The target was an EthD domain-containing protein from Sordariomycetes.

Target sequence: MSDPSKGHVRIDHEFAHDYLSYDAGVTLQPCVKASCYFRRKPGVSFDHFTKHWASVHADLTVAAPPFAQYNVLRYVQHHTSPAAKARLAKMGQQVLDFDGCSTLWFRNWDDYEQFFTAPDFSELVADGDLFMDTSSVTVYAGHDMIAFGKGHPGIDTSDGIAQPNTAEG

Starting nanobody, numbered sequentially along the chain: QVQLVESGGGLVQAGGSLRLSCAASGSTFIPIIMGWYRQAPGKERELVAAINLNDGNTYYADSVKGRFTISRDNAKNTVYLQMNSLKPEDTAVYYCAAYRINTWKLYWGQGTQVTVSS

Co-folded model of the target and the binder:
């Protein structure tokens, strides 16, 4: 008897890709990927929010002692815009109510926890309070399973996953 | 409502010592990190020392390493800054600060004046 409430239920599916089949197993990347979503601070223009985040805040983050000390492997800012949000809404998409997302990769959960609780992390919080709504910060974290694709084009082939990505594009 | 109450500031001669205290209060406020910033006249506020209240991990600015020691008394929700071998350059208003990750906000005390005379 097949009952998905009791555990995984295999179905009779003809896999087009062997590496995605039941017997291939699930390969999660070892790195912890953590995305922090936030809104622009009320009273701060979108132009200032975007530019401060991408320049001063980014520089402070990568230069901060805990960034190196706790082995942040990759730091990416995912920028949206009022125009991008409008395009998604026109398509009828449900759109996240955030203005930015910072994503960091760590070797493991210990590095993640130590980075965000480092005694001098407060320097980043203080700068963040100048341009983002700190009450809006929401975290989603876990591990990537790469179902398809190569490293991001035009970026160092080392993507923060244990070994350099050797797939060629 | 979060309140941070500093004490221990004052006037001291160079080479002397002071001990600052900061008590955190609030019905549900339990900070992860507490520490001390200072601001001298005409200067930007700078982080001096901080401590993770759970594991005791500490940070010190290079200018105070070996002279200042931060410590905690978790039963009293209090942190202390022992300042030894004080120099005129340590003259500033010292602010207690507290941080809890789930609020993503830094809370500030009112500040206490430290004056080191030559």

All structures and binding effects described here were computed with a model, and none was verified by experiment.

The first mutant combined Y99R, T103S and W104F in the nanobody's CDR3, and was predicted to bind much more weakly than the starting design, which remained the baseline. Y99 had rested against the target's F121 and V125. W104 had covered target residues F116, F121, T134 and V137 and hydrogen-bonded through its backbone to T134, which T103 only grazed. The model could not place the mutant reliably, so its new contacts were unknown. A charge and a smaller ring were plausibly a poor match for this largely hydrophobic patch.

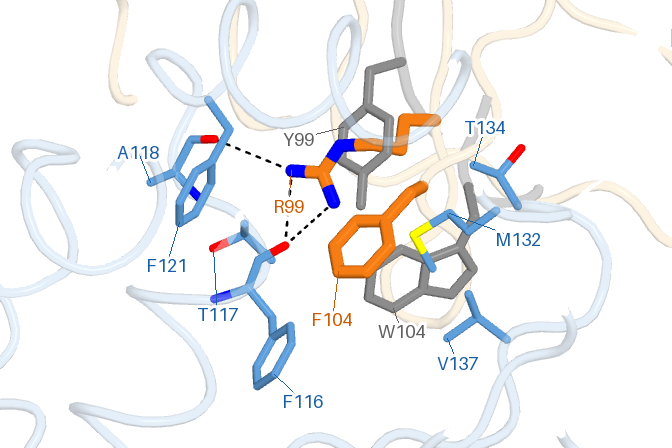
Close-up of W104F and Y99R near target F116, F121, T134 and V137, with old side chains in gray, new ones in orange and target residues in blue. Here and below, any dashes link polar atoms that lie close in one sampled model; the text counts only contacts that most of the models share.

With I51V and T58R in CDR2 and Y99A in CDR3, predicted binding fell far below the baseline, and the changes were dropped. I51 and T58 had only brushed the target's P119. No dependable complex emerged, but alanine lacks the ring that had reached target F121 and V125, so lost packing was a reasonable suspect.

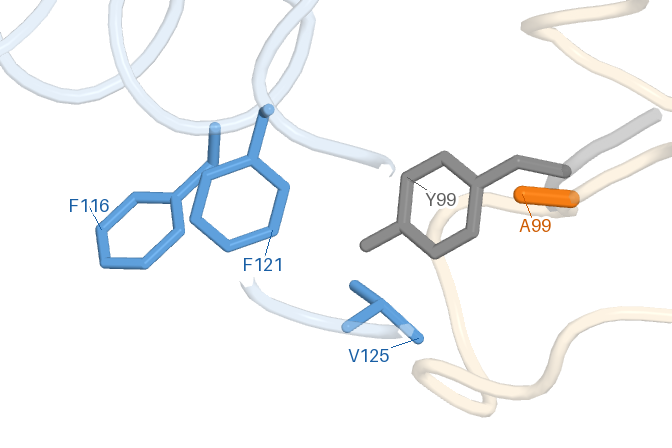
Y99A beside target F116, F121 and V125.

The next mutant, M34R, N57D and Y99F, was also predicted to bind much more weakly and was set aside. M34 in CDR1 had made no lasting contact, while N57 in CDR2 had hydrogen-bonded to the target's Y70 and leaned on its P119. The new binding mode was uncertain. Position 34 usually points into a nanobody's core, where arginine is hard to accommodate, and aspartate brought a negative charge to a site near the target's D120. Either could have masked the effect of Y99F, which removed only a hydroxyl.

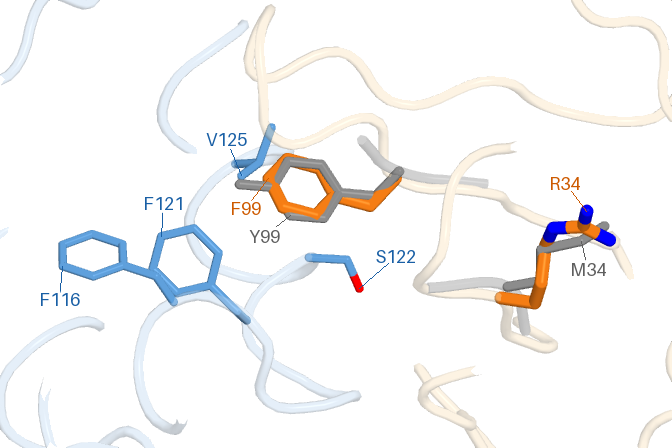
Y99F and M34R, shown with target F116, F121, S122 and V125.

Combining I33M, N57Y and W104V weakened predicted binding sharply, leaving the baseline in place. I33 in CDR1 had sat against target T117 and P119, and N57 also touched P119. Although the mutant's position was unresolved, valine is too short to span the surface that W104 had covered, and the flexible methionine and bulky tyrosine may have fitted poorly around the target's proline.

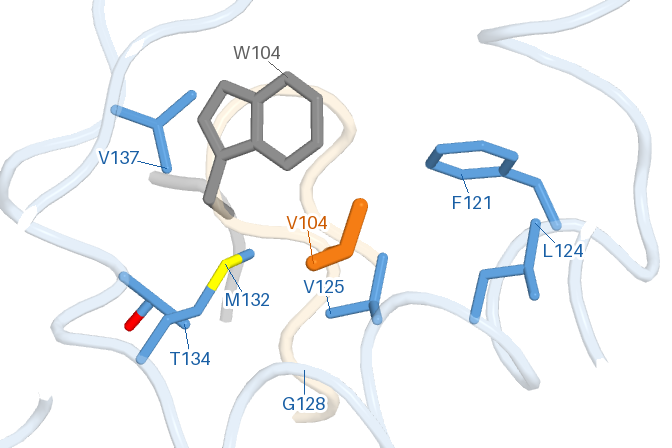
W104V near target F121, T134 and V137, with the mutant overlaid on the baseline's pose.

A50V, I51D and L106E gave a mutant predicted to bind far more weakly, and it was not kept. A50 in CDR2 had lain against the target's P119, and L106 in CDR3 against its S122 and A126. The model found no convincing arrangement for the new side chains. Valine may have crowded the proline, aspartate replaced a normally buried isoleucine, and glutamate faced a helix that already carried the target's acidic E123 and D129.

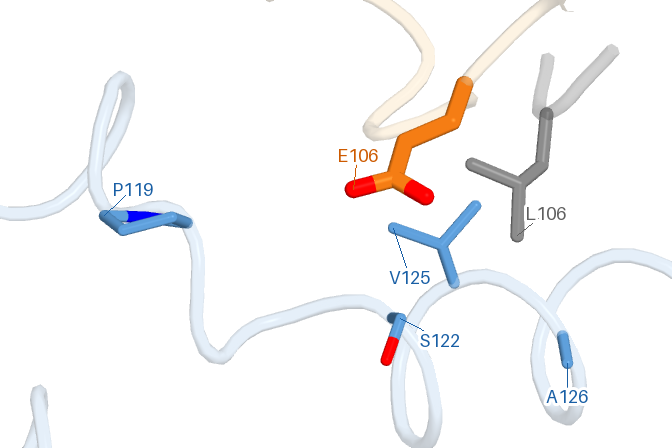
L106E with target P119, S122, V125 and A126.

Much weaker binding was likewise predicted for Y59G, Y99V and K105S, so the baseline stood. Y59 in CDR2 had packed against the target's D120, whereas K105 in CDR3 only skimmed target V125 and T134. No trustworthy complex was available to inspect. Glycine removed one contacting ring and valine shortened the reach toward target F121, which probably left too little surface in contact.

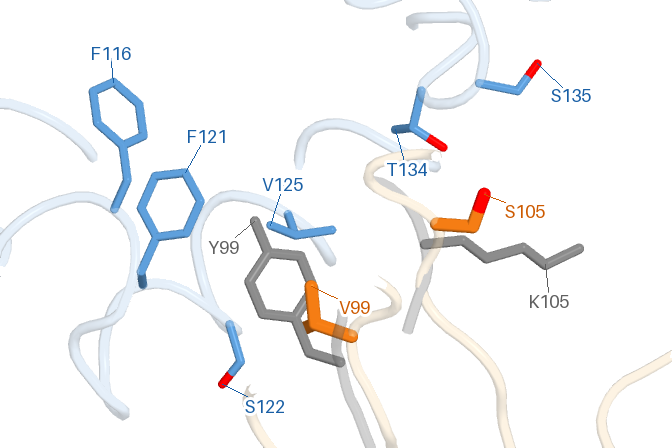
Y99V and K105S near target F121, V125, T134 and S135.

The mutant carrying F29S and I30G in CDR1 and D55T in CDR2 was predicted to bind more tightly and became the baseline. None of these positions touched the target consistently before or after, and the nanobody's N57 actually lost its hydrogen bond to target Y70. The contacts therefore did not explain the gain. A more adaptable CDR1 or the removal of a negative charge might have helped indirectly.

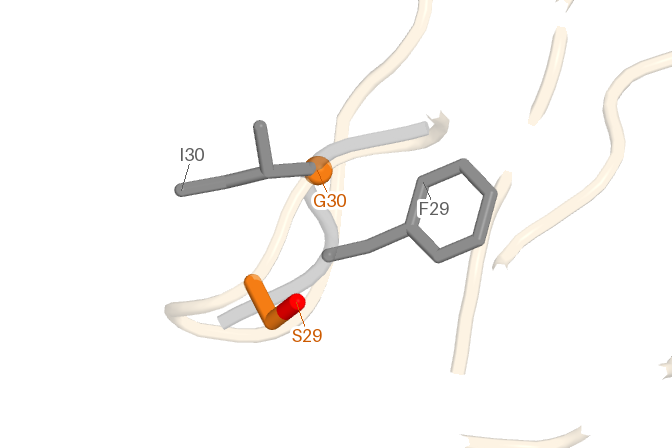
F29S and I30G, with the previous binder overlaid on the new pose and no target residue near enough to draw.

On this background, N57F, Y99W and L106F were predicted to weaken binding greatly and were discarded. The original residues had met the target at P119, at F121 and V125, and at S122 and A126, respectively. All the replacements were larger aromatics, and the model could not settle on a complex. Added hydrophobic surface helps only where there is room for it, and there may have been too little here.

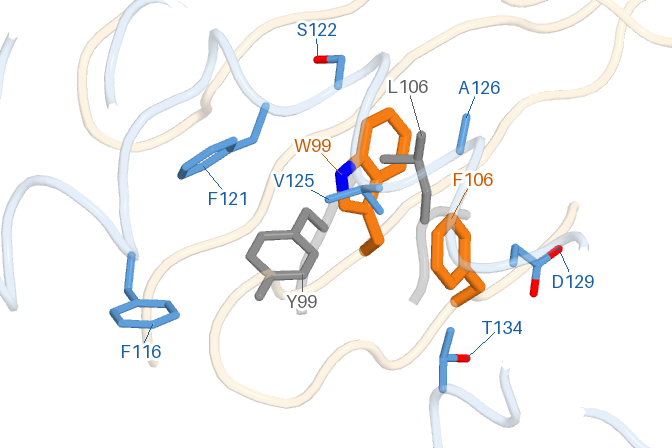
L106F and Y99W alongside target F121, S122, V125 and A126.

I33M, W104I and L106S together were predicted to bind much more weakly than the baseline, which was retained. The new contacts could not be established. Isoleucine kept position 104 hydrophobic but lacked the broad, flat ring that had stretched across target F116, F121, T134 and V137. Serine also offered less packing than leucine against target S122 and A126, so CDR3 may have lost its hold at both sites.

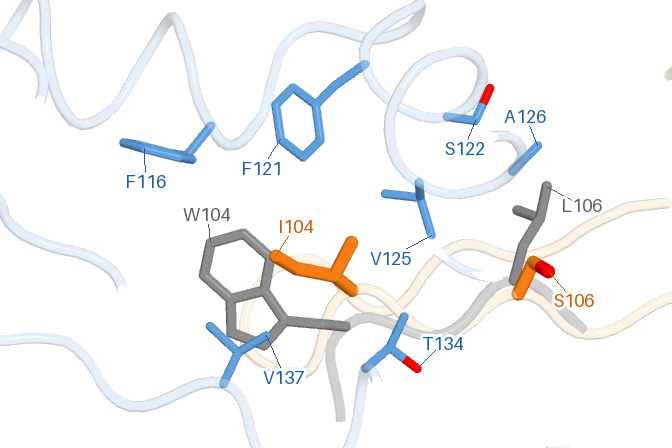
W104I and L106S near target F116, F121, A126 and V137, with the mutant overlaid on the baseline's pose.

For I33N, Y99V and L106Y, the prediction was again far weaker binding, and none was carried forward. With the docking uncertain, chemistry offered the only clues. Asparagine put a polar amide where I33 had packed against target T117 and P119, valine withdrew the ring from target F121 and V125, and tyrosine added bulk opposite target A126.

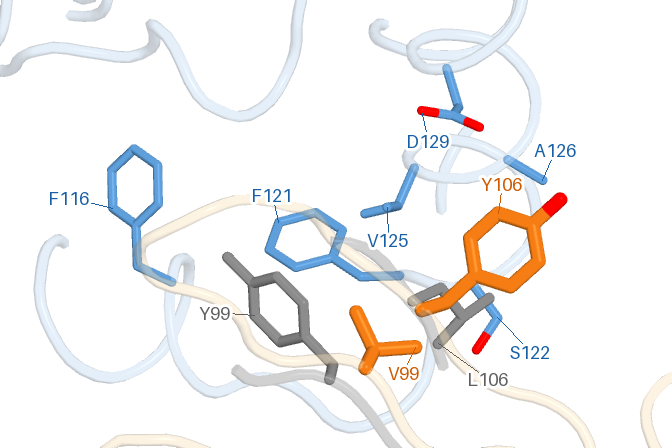
L106Y and Y99V with target F121, S122, V125 and A126.

Introducing I32V in CDR1 with R100Q and T103L in CDR3 produced a mutant predicted to bind more tightly, and all three changes entered the baseline. V32 gave up the contact that isoleucine had made with the target's T117. Position 100 had no persistent contact as either residue, and L103 grazed target T134 and S135 just as threonine had. Since these positions gained no contact, the benefit may have come from the shape of the loops.

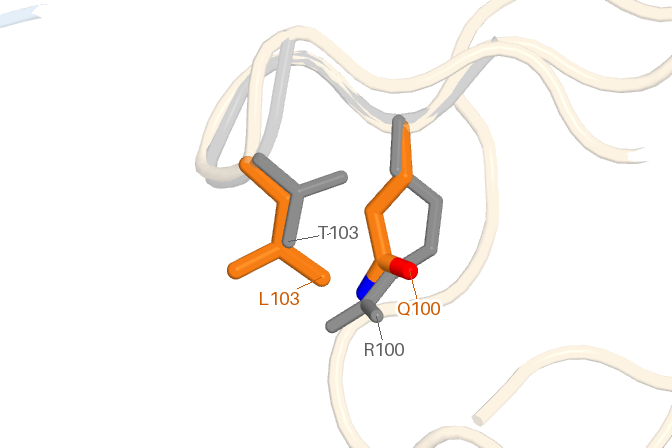
T103L and R100Q, with no target residue near enough to draw.

A mutant with T58S, Y99F and L106F was predicted to bind far more weakly than this new baseline and was rejected. T58 had been marginal to the target's P119, Y99 still met target F121 and V125, and L106 now lay against target V125 and A126. The mutant could not be positioned with confidence. The first two changes were conservative, which made the rigid ring at 106 the likelier problem, though it was not tested alone.

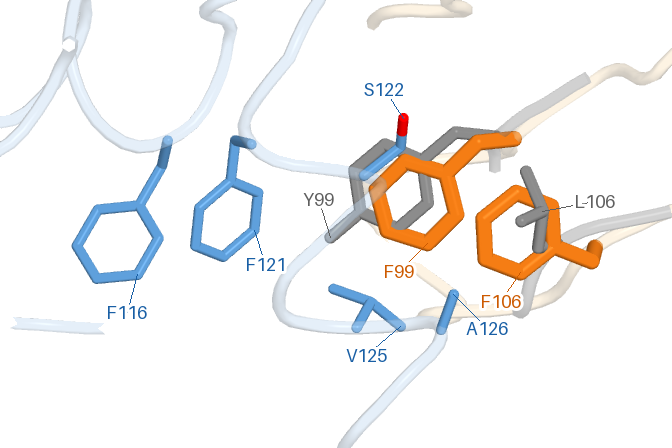
Y99F and L106F next to target F121, S122, V125 and A126.

A50T, L103N and L106I led to a large drop in predicted binding, and the baseline was unchanged. T50 kept its contact with the target's P119 and added a hydrogen bond to that residue's backbone. I106 held target V125 and A126 and also reached D129, while N103 stayed at the fringe of target T134 and S135. However, the nanobody's framework residue L47 lost its packing against target D120. The branched side chains at 50 and 106 may have shifted the fit, a reminder that extra contacts need not mean a better interface.

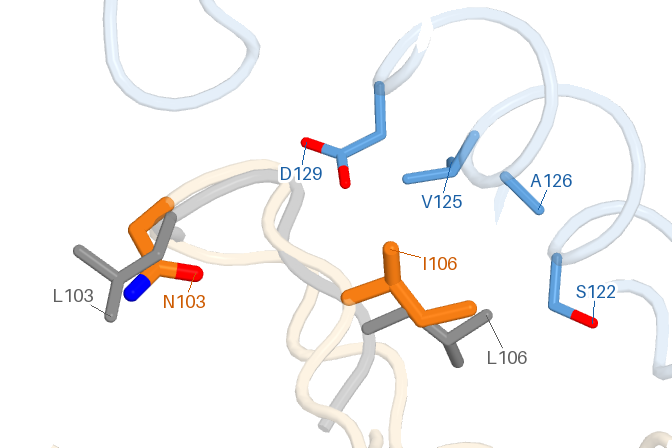
L106I and L103N with target S122, V125, A126 and D129.

The combination of I33F, I51L and Y99R was predicted to bind much more weakly and went no further. It yielded no reliable complex. Phenylalanine may have been too large for the place I33 had occupied against target T117 and P119, and arginine again brought a charge to the hydrophobic target pair F121 and V125. I51 had hardly touched the target, so any effect of leucine was probably indirect.

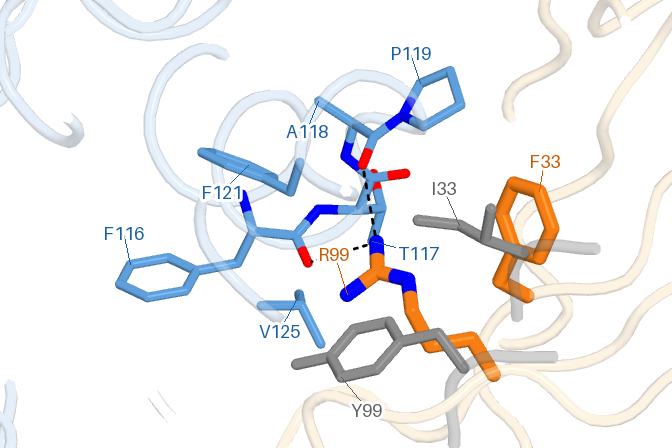
Y99R and I33F near target T117, P119, F121 and V125.

When V32L, N52I and Y99T were tried, predicted binding was far weaker, and the baseline held. V32 had made no regular contact, but N52 in CDR2 had hydrogen-bonded to the backbone of the target's T117. The mutant's placement was doubtful. An isoleucine side chain cannot form that bond, and the small, polar threonine was unlikely to replace a ring against target F121 and V125.

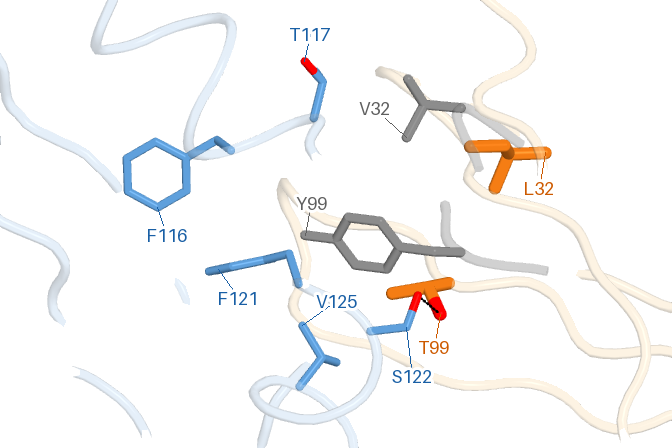
Y99T and V32L beside target F116, T117, F121 and V125.

Changing A50I, Y59K and L106E together was predicted to weaken binding severely, so these too were abandoned. A50 and Y59 had both rested on the target's P119, with Y59 also covering D120. Lysine could in principle pair with that aspartate, but the model gave no credible complex to support this. Crowding at 50 and a charge facing target V125 and A126 were plausible costs.

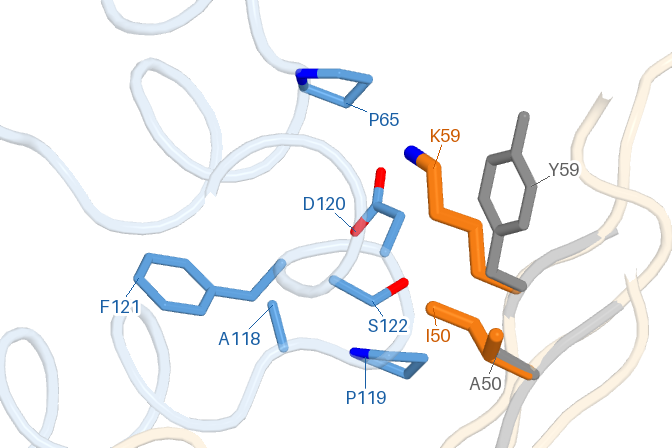
Y59K and A50I near target P119 and D120, with the mutant overlaid on the baseline's pose.

The mutant with N52T, Y59Q and L103H was predicted to bind much more weakly and did not replace the baseline. T52 preserved the hydrogen bond to the backbone of target T117, and H103 remained at the edge of target T134 and S135. Q59 still met the target's D120 but no longer its P119, and the nanobody's W104 lost its packing against target T134. Aromatic rings stack well on proline, so losing the tyrosine may have loosened the fit.

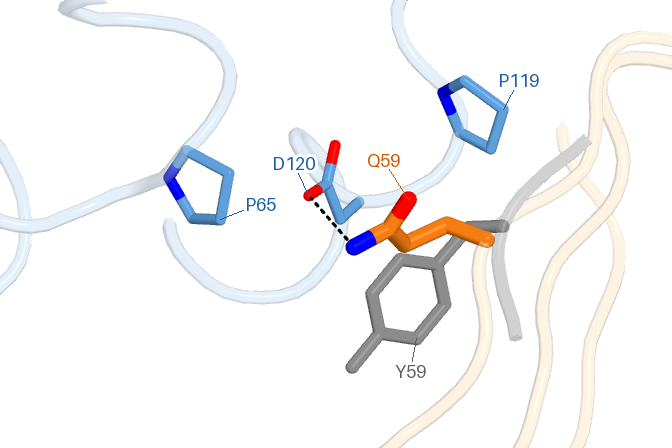
Y59Q with target P65, P119 and D120.

With P31I in CDR1 and Y99F and I101L in CDR3, the nanobody was predicted to bind more tightly, and this mutant became the baseline. Position 31 had no stable contact before or after. F99 kept tyrosine's packing against target F121 and V125, while L101 only brushed target F116 and T117, where isoleucine had packed against T117. These contacts did not account for the gain. They did suggest that the hydroxyl at 99 was dispensable, and that earlier mutants containing Y99F had suffered from their other changes.

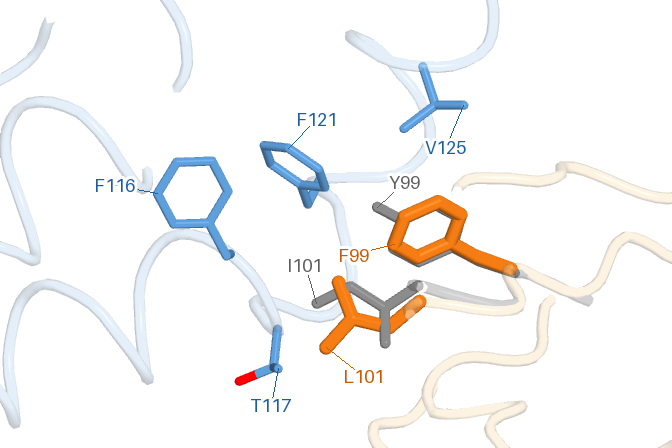
Y99F and I101L with target F116, T117, F121 and V125.

This was the best design overall, with a confidently modelled interface and far tighter predicted binding than the start. It carried F29S, I30G, P31I, I32V, D55T, Y99F, R100Q, I101L and T103L.

Final sequence: QVQLVESGGGLVQAGGSLRLSCAASGSTSGIVIMGWYRQAPGKERELVAAINLNTGNTYYADSVKGRFTISRDNAKNTVYLQMNSLKPEDTAVYYCAAFQLNLWKLYWGQGTQVTVSS

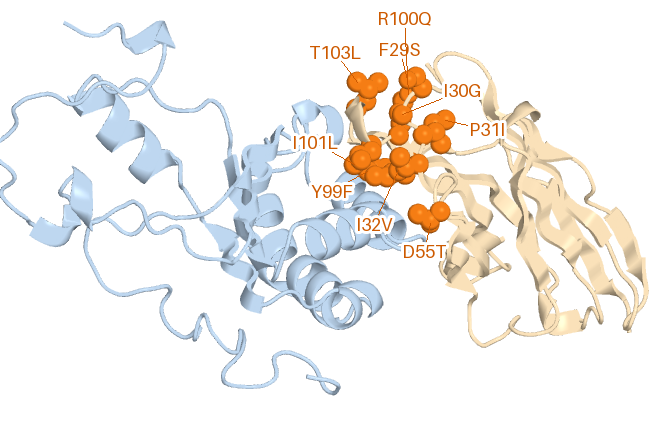
The whole final complex, with the target in pale blue, the nanobody in pale orange and side chains that differ from the start as orange spheres.

Because changes always came in groups, the preferences at single positions remained inferences. The predictions favored covering the target's hydrophobic patch with tryptophan at nanobody position 104, against F116, F121, T134 and V137, and with phenylalanine or tyrosine at 99, against F121 and V125. Leucine at 106 suited the target's V125 and A126. Around the target's P119, they favored isoleucine at 33, a small alanine at 50, asparagine at 52 to hydrogen-bond to the backbone of target T117, and tyrosine at 59 against target D120. The framework residues were never varied: Y37 hydrogen-bonded to target S122 and E123, and L47 packed against target D120 and E123.

The predictions argued against shrinking W104, placing a charged, small or oversized side chain at 99, replacing L106, enlarging A50 or removing the ring at 59. They favored keeping this central fit and varying the loop positions around it, where the gains in predicted binding mostly involved residues with little direct contact with the target.